Designing a nanobody against adenylate kinase

How can a binder cover a surface that is partly oily and partly charged? This site on a Pseudomonadota adenylate kinase mixes helical alanines and leucines with acidic and basic side chains. Burying nonpolar groups is generally favorable, but burying a charge without a partner is costly. All structures and outcomes here are computed predictions, untested by experiment.

Target sequence: MQRVIVIGVTGSGKSTLAHRLGALIEAPVVELDDLHWLLGWQKRNVAEFRALTAAATETDRWIVVGNYGQLRDLIWPRADTVVWLDYGFWRCLRQLLSRCVRRVVDQQVICNGNRESWRQLLSRDSIVLWLLRTYRRRRRDYPALVDGRLYPNLCAIRLRHPRQAAQFLAAHRQATPAPETTARTASPGPSP

Starting nanobody: QVQLQESGGGLVQAGGSLRLSCAASERTFSIYPMGWFRQAPGREREFLAQITGRRGDTYYAESVKDRTTISRDNAKNTVYLEMNNLNADDTGIYFCAAVEVRRIYGPRPYFYWGQGTQVTVSS

Predicted structure:
């Protein structure tokens, strides 16, 4: 497993899984939202977005988080694995709300300098309705991408519960061979 | 230090062609994808083209793809932009950029900009 796509609705924990997996398989994580969104939640030009994504995935190992239609022809043919976090709606909602509140309280910078605020959180159309629309759309659309018809050589992993994600990560910790072949133990990851 | 120097700008007749150069250090040229942007008066900076460092793949903005070529010369550590069939809308400051797409901390992507070179298209 060297070139991985991590997909799931907002609130599913795809970024967390991707970073943990990236540390285990020594692969850089490419957050597509970082390349897509500009300050003020403006969309980056499509050709530039594609160019940045191609540059970020030029190596032999990578983990891409997210799924943008404009990038599918660039990324999906080159991937060997797709990991779909397919959790229930209420779990995704709880995780999303907890994260949004934490970002506002901590004043965390997200997506190229954008910040969440109480005004932004409160001025959205119903966050529950937005998440439901996104959730339903992804459950409708994702099965066709991962069923083996379009990408027959792509290994598809569907995780329906956070416990399955923990088991998946645990399996990859046991498969890390580099420390067993060295004379001394060393930190196996890249330099921070 | 990432240092970029554009050259080749100036006055060009409508219908004519443009060849810009961007010299970079050997380390910058080998590490970073390189691109060209432009900024017309009163407008935001817009993407024109990019060439990736490792594979040399090229990407172009839709509005200019039919008349634009980005290329590189590894011996000179130089990236070129050629643009044909110029018109008045092509007038502006043209910037070379090196792109750091994999920063651990801080903004991603991060752009290292050249000083820019003026291109003026006359009728």
């Amino acid at each position: 497993m060297q070139r991985v796509i991590v997909i799931g609705v907002t609130g599913s924990g795809k970024s967390t899984l991707a970073h943990r997996l990236g540390a285990l398989i020594e692969a850089p994580v490419v957050e597509l939202d970082d390349l897509h969104w500009l300050l003020g939640w403006q969309k980056r030009n499509v050709a530039e977005f594609r160019a940045l994504t191609a540059a970020a995935t030029e190596t032999d190992r990578w983990i891409v988080v997210g799924n943008y239609g404009q990038l599918r022809d660039l990324i999906w043919p080159r991937a060997d694995t797709v990991v779909w976090l397919d959790y229930g709606f209420w779990r995704c909602l709880r995780q999303l709300l907890s994260r949004c509140v934490r970002r506002v309280v901590d004043q965390q910078v997200i997506c190229n300098g954008n910040r969440e605020s109480w005004r932004q959180l409160l001025s959205r159309d119903s966050i529950v309705l937005w998440l439901l629309r996104t959730y339903r759309r992804r459950r409708r659309d994702y099965p066709a991408l991962v069923d083996g018809r379009l990408y027959p050589n792509l290994c598809a992993i569907r995780l329906r519960h956070p416990r399955q994600a923990a088991q998946f990560l645990a399996a990859h910790r046991q498969a890390t061979p580099a420390p067993e072949t060295t004379a001394r133990t060393a930190s196996p990851g890249p330099s921070p | 230090q990432v240092q970029l120097q554009e050259s080749g700008g100036g006055l060009v007749q409508a219908g004519g062609s443009l060849r810009l150069s961007c010299a970079a250090s050997e380390r910058t040229f080998s590490i970073y994808p390189m691109g060209w942007f432009r900024q017309a008066p009163g407008r935001e900076r817009e993407f024109l083209a990019q060439i990736t460092g490792r594979r040399g793949d090229t990407y172009y903005a839709e509005s200019v793809k039919d008349r634009t070529t980005i290329s590189r010369d590894n011996a000179k550590n130089t990236v070129y932009l050629e643009m044909n069939n110029l018109n008045a809308d092509d007038t502006g400051i043209y910037f070379c950029a090196a792109v750091e797409v994999r920063r651990i901390y801080g903004p991603r992507p991060y752009f290292y900009w050249g000083q820019g070179t003026q291109v003026t298209v006359s009728s």

Numbering runs sequentially along each chain, without an antibody scheme. Each round makes substitutions in the incumbent, the best binder so far, and is compared with it.

Problem. Round 1 combines R54K in CDR2 with R108I in CDR3. How does the design fare?

Solution. Predicted binding is much weaker, and the starting design stays. R54 formed a salt bridge with target D60 and hydrogen bonds with E58, while R108 paired with target D34 and hydrogen-bonded through its backbone to N112. The variant cannot be placed reliably. Isoleucine cannot pair with an acid, a possible cause, though neither substitution is tested alone.

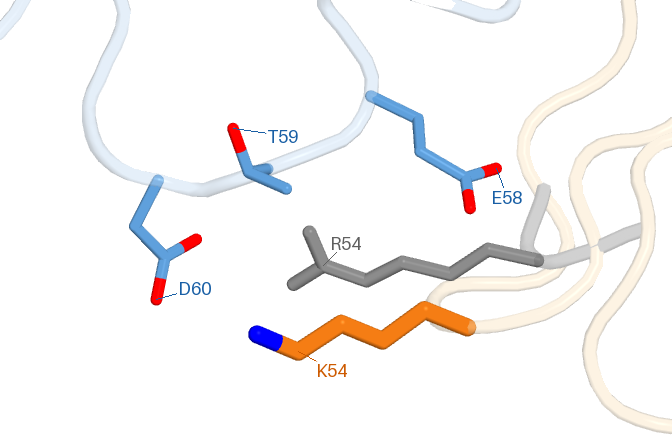
R54K near target E58, T59 and D60, with the old side chain gray, the new one orange and target residues blue. In every panel, a dashed line is a polar contact in that particular model; a bond that most other predictions lack is treated as absent in the text.

Problem. Round 2 makes R54I in CDR2 and Y105R in CDR3. What follows?

Solution. The variant is expected to be a stronger binder and becomes the incumbent. I54 gives up the salt bridge to target D60 but still rests against E58 and bonds to it through the backbone, which needs no particular side chain. Binder position 105 has no stable contact before or after. The bridge appears dispensable, but the contacts do not explain the gain.

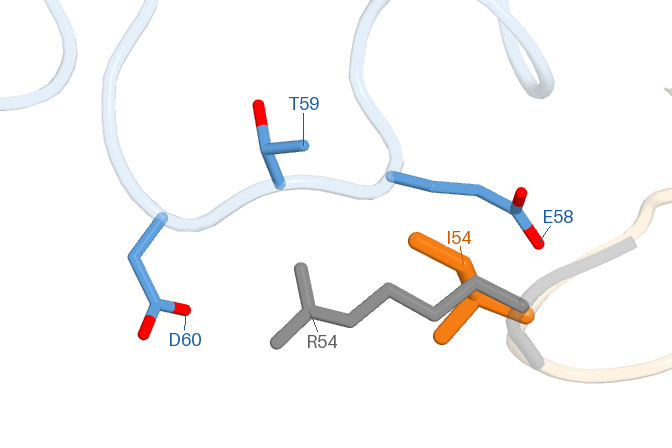
R54I beside target E58, T59 and D60.

Problem. What do V101I and P107V, both in CDR3, do in round 3?

Solution. The pair is predicted to be harmless, with no gain, so the incumbent stands. I101 keeps target A55 and A56 but loses L52. Where P107 only grazed target N112, valine meets V30 and L35, and its backbone, now able to donate a hydrogen bond, engages D34. Gains and losses here and nearby may cancel.

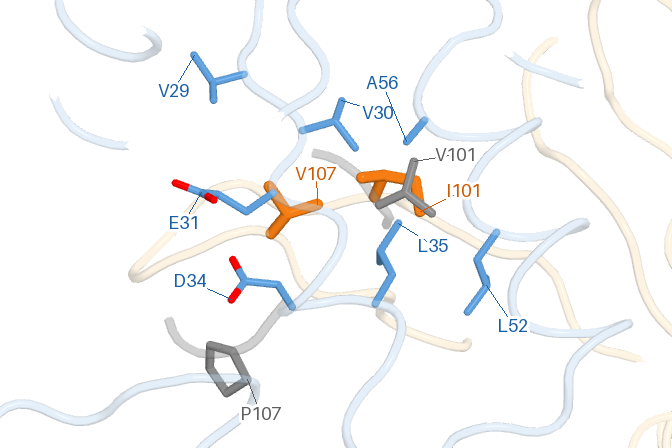
V101I and P107V among target V30, D34, L35, L52 and A56.

Problem. Round 4 brings R55N and Y59M to CDR2. What is the effect?

Solution. The calculation strongly disfavors them, and they are dropped. R55 made a backbone hydrogen bond to target E58, and Y59 lay against target A51 and A54. No trustworthy pose emerges. Flexible methionine may cover those alanines less well than a flat ring, though R55N could also contribute.

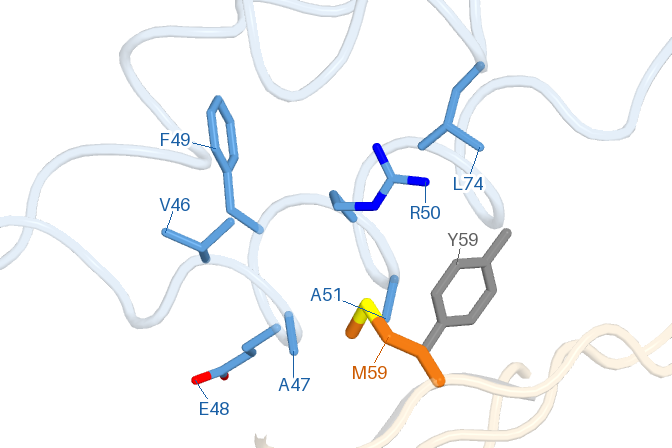
Y59M near target R50, A51 and L74, with the variant laid onto the earlier pose.

Problem. Round 5 pairs R55Q in CDR2 with F111M in CDR3. How do they compare?

Solution. Predicted binding is about the same, and the incumbent stays. Q55 retains the backbone bond to target E58 and packs against it, suggesting arginine's charge is unnecessary. F111 only brushed target R44, E48 and L52, so methionine's lack of contact probably sacrifices little.

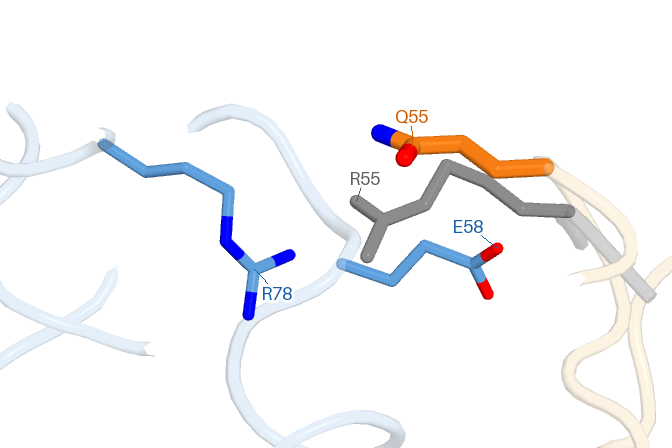
R55Q with target E58 and R78.

Problem. In round 6, CDR1 receives I31S and P33A. What happens?

Solution. The design is expected to be a far weaker binder and is discarded. I31 had no lasting contact, P33 sat against target A55, and the variant has no dependable pose. Altered loop shape is possible, but the contacts cannot identify the cause.

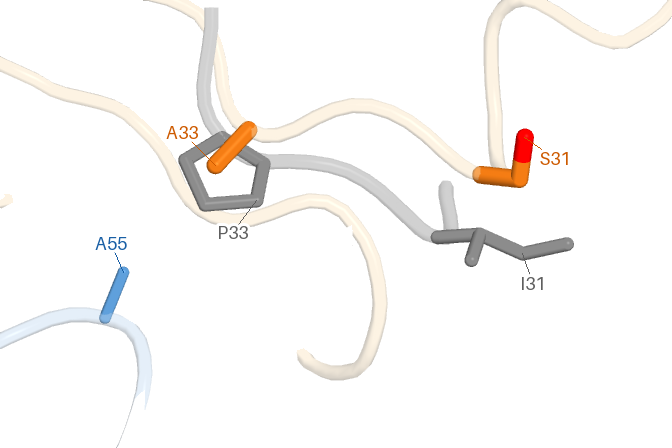
P33A and I31S with target A55.

Problem. Round 7 puts G53Y and R55M into CDR2. How is binding affected?

Solution. The pair is predicted to be very harmful and is not kept. G53 hardly reached target E58, whereas Y53 packs against it and adds a backbone hydrogen bond. M55 keeps its own backbone bond to that glutamate. These contacts leave the large loss unexplained.

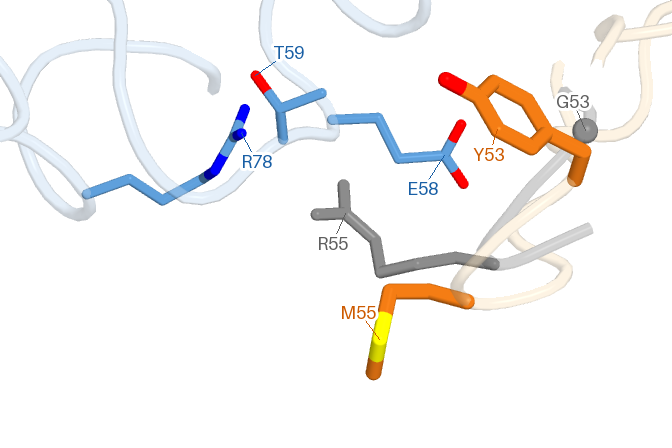
R55M and G53Y near target E58, T59 and R78.

Problem. Round 8 tries Y59W in CDR2 with R108K in CDR3. What results?

Solution. Predicted binding is far weaker, so the incumbent remains. Y59 covered target A51 and A54, and R108 paired with target D34; the variant finds no reliable placement. Both substitutions preserve chemical class, but tryptophan is bulkier and lysine lacks arginine's broad hydrogen-bonding tip. Either difference could matter.

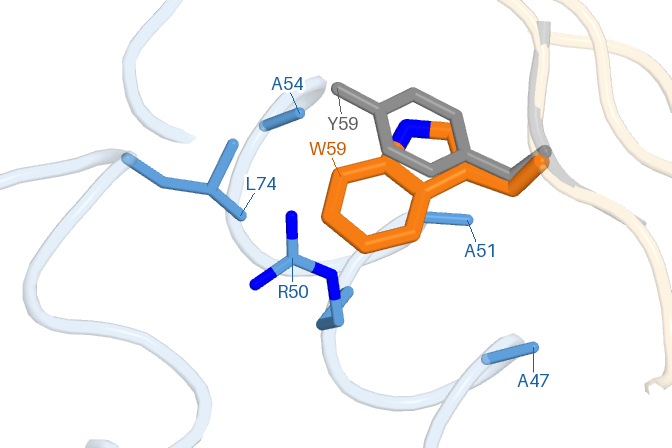
Y59W near target A51, A54 and L74, with the variant laid onto the earlier pose.

Problem. What comes of I54H in CDR2 and V101I in CDR3 in round 9?

Solution. This variant is disfavored by the calculation and set aside. H54 only skims target E58, losing isoleucine's packing and backbone bond, and I101 again loses target L52. Since V101I belonged to a neutral pair in round 3, histidine is the likelier cause, although P107V may have compensated there.

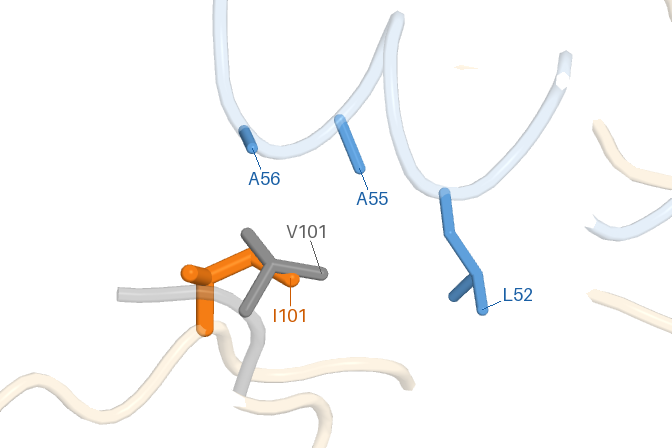
V101I beside target L52, A55 and A56.

Problem. Round 10 alters CDR3 with R108E and P109V. How does it do?

Solution. A much weaker binder is expected, and neither substitution survives. E108 loses the links to target D34 and N112, and an acid would tend to repel D34. Of proline's partners, target L35, R44 and L52, valine retains only L52. All three replacements of R108 have accompanied large predicted losses, which implicates it without isolating it.

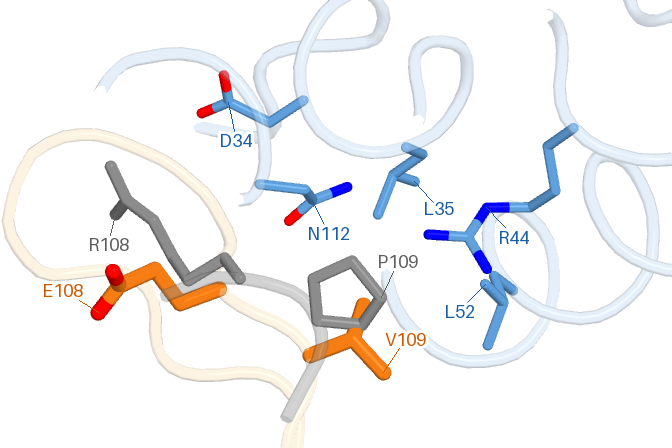
P109V and R108E among target D34, L35, R44, L52 and N112.

Problem. Round 11 introduces G53R and I54R in CDR2. What is the outcome?

Solution. Predicted binding is essentially unchanged, leaving the incumbent in place. R53 makes a backbone bond to target E58, and R54 recovers the salt bridge with target D60. An exposed ion pair competes with water, which may be why it adds little.

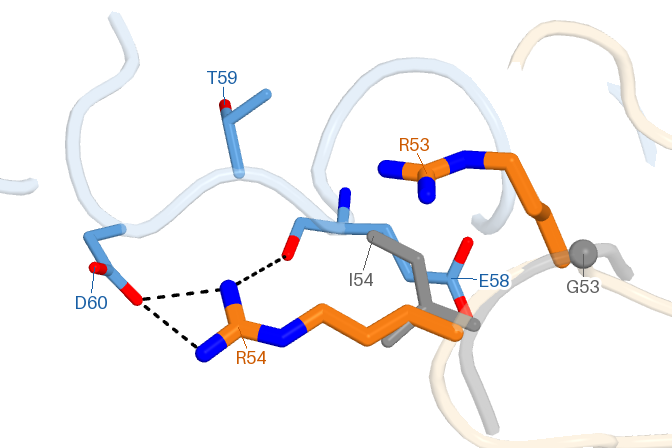
I54R and G53R beside target E58, T59 and D60.

Problem. Round 12 joins Q50G in CDR2 to R102H in CDR3. What does the calculation say?

Solution. It favors this variant, which becomes the incumbent. G50 gives up glutamine's packing and hydrogen bond with target A51. H102 keeps arginine's contact with target P28 and its bond to the A56 backbone, and now also packs against A56. A compact ring may suit this shallow patch, and glycine may relieve crowding, but their contributions are not separated.

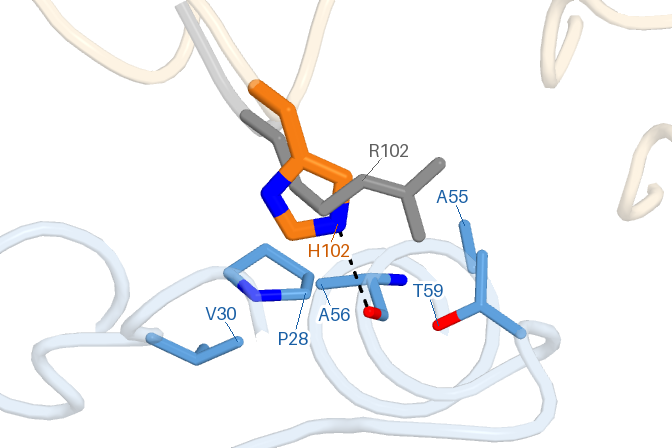
R102H among target P28, V30, A55 and A56.

Problem. Round 13 makes G50Q in CDR2 and P107V in CDR3. Which way does it go?

Solution. Predicted binding is weaker, and the incumbent holds. Q50 regains its contacts with target A51, but binder V99 loses target L52. Position 107 has no stable contact as either residue. Given that P107V was tolerated in round 3, the result tentatively supports glycine at binder position 50.

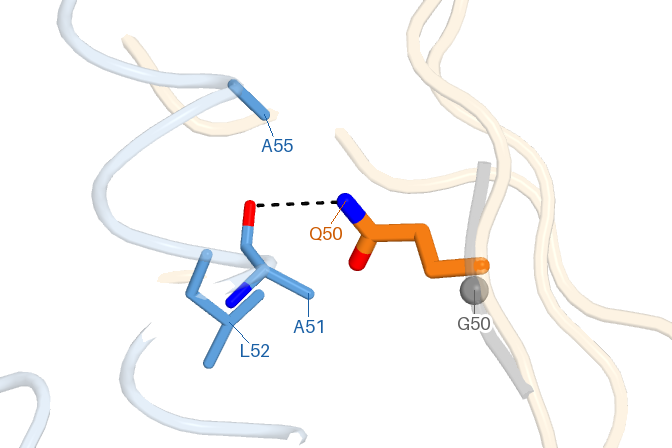
G50Q near target A51, L52 and A55.

Problem. How do I54R and R55Y in CDR2 perform in round 14?

Solution. They are predicted to be harmless but no help, and are not adopted. R54 bridges to target D60 again. Y55 keeps the contacts with target E58 while removing a positive charge near target R78, which now pairs with binder D57. The pose shifts, however, and binder V99, V101 and H102 lose some packing, perhaps offsetting the gains.

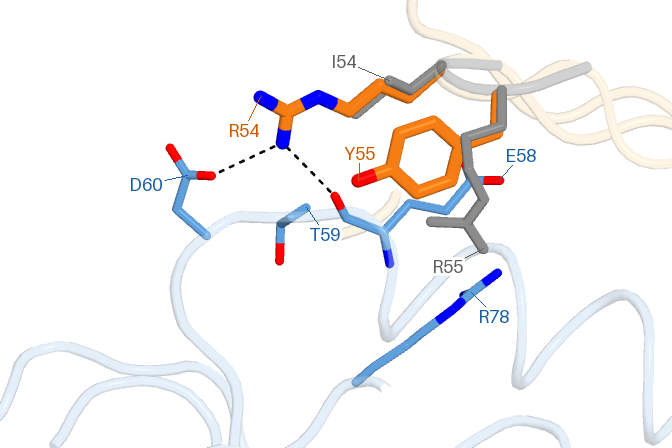
R55Y and I54R near target E58, D60 and R78, with the old binder laid onto the new pose.

Problem. Round 15 combines P33A in CDR1 with G53N in CDR2. What changes?

Solution. Predicted binding stays level, so the incumbent is retained. A33 has only marginal contact with target A55, and N53 preserves the backbone bond to target E58. Binder I104 gains nonpolar contacts as its neighbors lose some. P33A is tolerated here, so round 6's loss may reflect I31S or the earlier background.

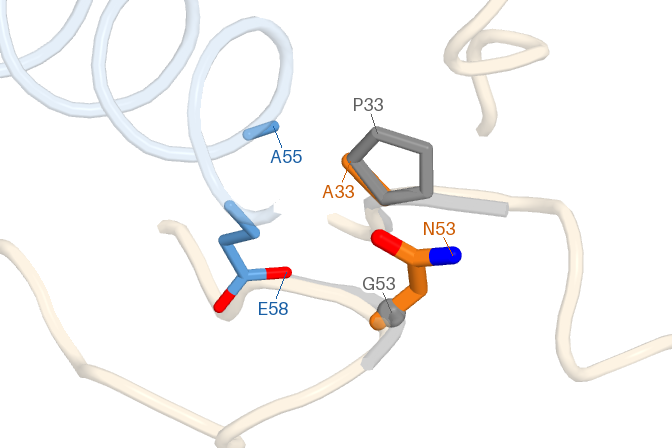
G53N and P33A with target A55 and E58.

Problem. Round 16 applies Y59P in CDR2 and F111E in CDR3. What is the result?

Solution. The pair is predicted to be harmful and is dropped. Tyrosine spanned target R50, A51 and A54, whereas proline reaches only A51. E111 makes no lasting contact where phenylalanine grazed acidic target E48, and the pose moves. Reduced coverage and charge repulsion are both plausible causes.

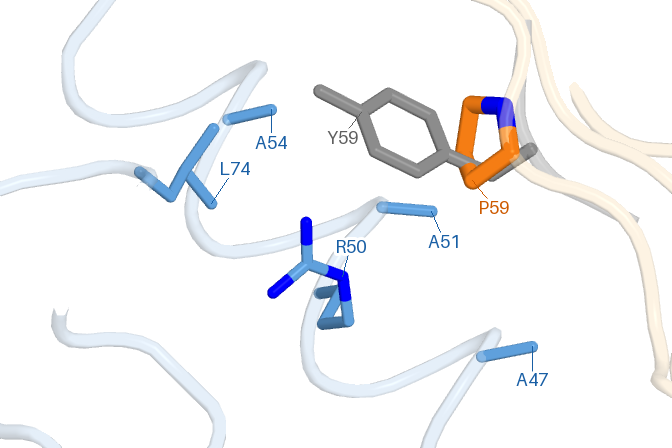
Y59P beside target R50, A51 and A54.

Problem. What do P109V and F111Y in CDR3 bring in round 17?

Solution. The calculation shows no clear preference, and the incumbent stays. V109 keeps target L35 but loses L52, while the hydroxyl added at 111 allows a hydrogen bond to target E48. The two may balance. Tolerance of P109V here points further toward R108E as round 10's problem.

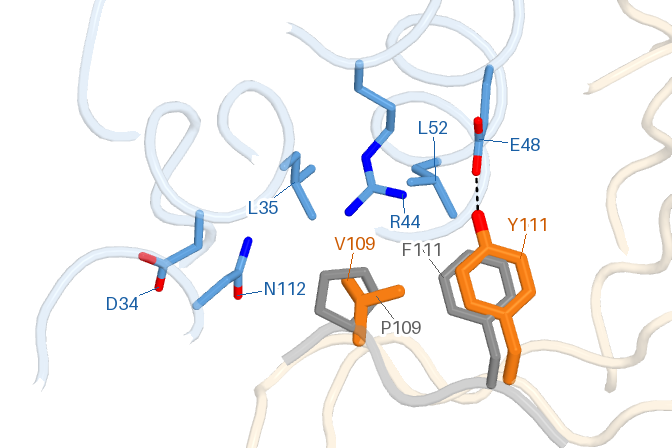
P109V and F111Y among target L35, R44, E48 and L52.

Problem. Round 18 places I54R and R55D in CDR2. How does this variant fare?

Solution. Predicted binding is much the same, and the incumbent remains. Both positions keep their packing and backbone bonds with target E58, and R54 forms no salt bridge this time. D55 trades a like-charge neighbor, target R78, for another, E58, possibly exchanging one repulsion for a similar one.

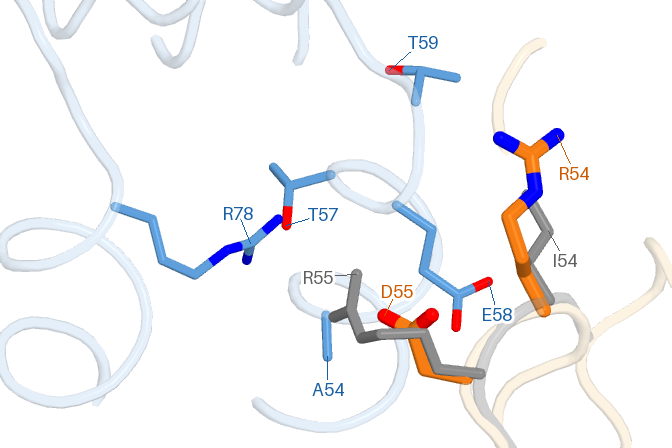
R55D and I54R near target T57, E58 and R78.

The best design overall is that of round 12, carrying Q50G, R54I, R102H and Y105R. It is expected to be a much stronger binder than the starting nanobody, with a confidently modelled interface.

Final sequence: QVQLQESGGGLVQAGGSLRLSCAASERTFSIYPMGWFRQAPGREREFLAGITGIRGDTYYAESVKDRTTISRDNAKNTVYLEMNNLNADDTGIYFCAAVEVHRIRGPRPYFYWGQGTQVTVSS

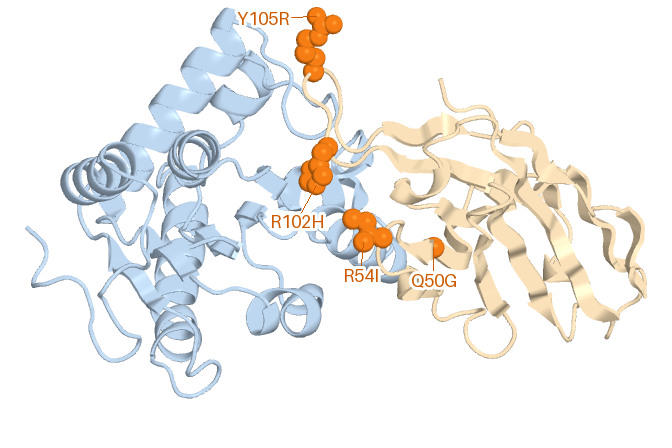
The final complex, with the target pale blue, the binder pale orange and side chains that differ from the start as orange spheres.

The predictions favor nonpolar cover for the target's alanines and leucines. Binder P33, V99, V101 and P109 cover target L35, L52, A55 and A56, while framework F37 and F47 meet target E48, with F47 also on A47. Tyrosine is preferred at binder position 59, over target R50, A51 and A54. Glycine at 50 is favored together with histidine at 102, against target P28 and A56.

Target E58 is held by binder T52 and the backbone of positions 53 to 55. Several side chains fit there, and extra salt bridges bring no clear predicted benefit. Arginine is the safest choice at binder position 108, although its bridge to target D34 is not among the final design's stable contacts.

The predictions argue against replacing binder Y59 or R108, against histidine at 54, and against combining tyrosine at 53 with methionine at 55. Because every substitution came with a partner, these preferences remain inferences.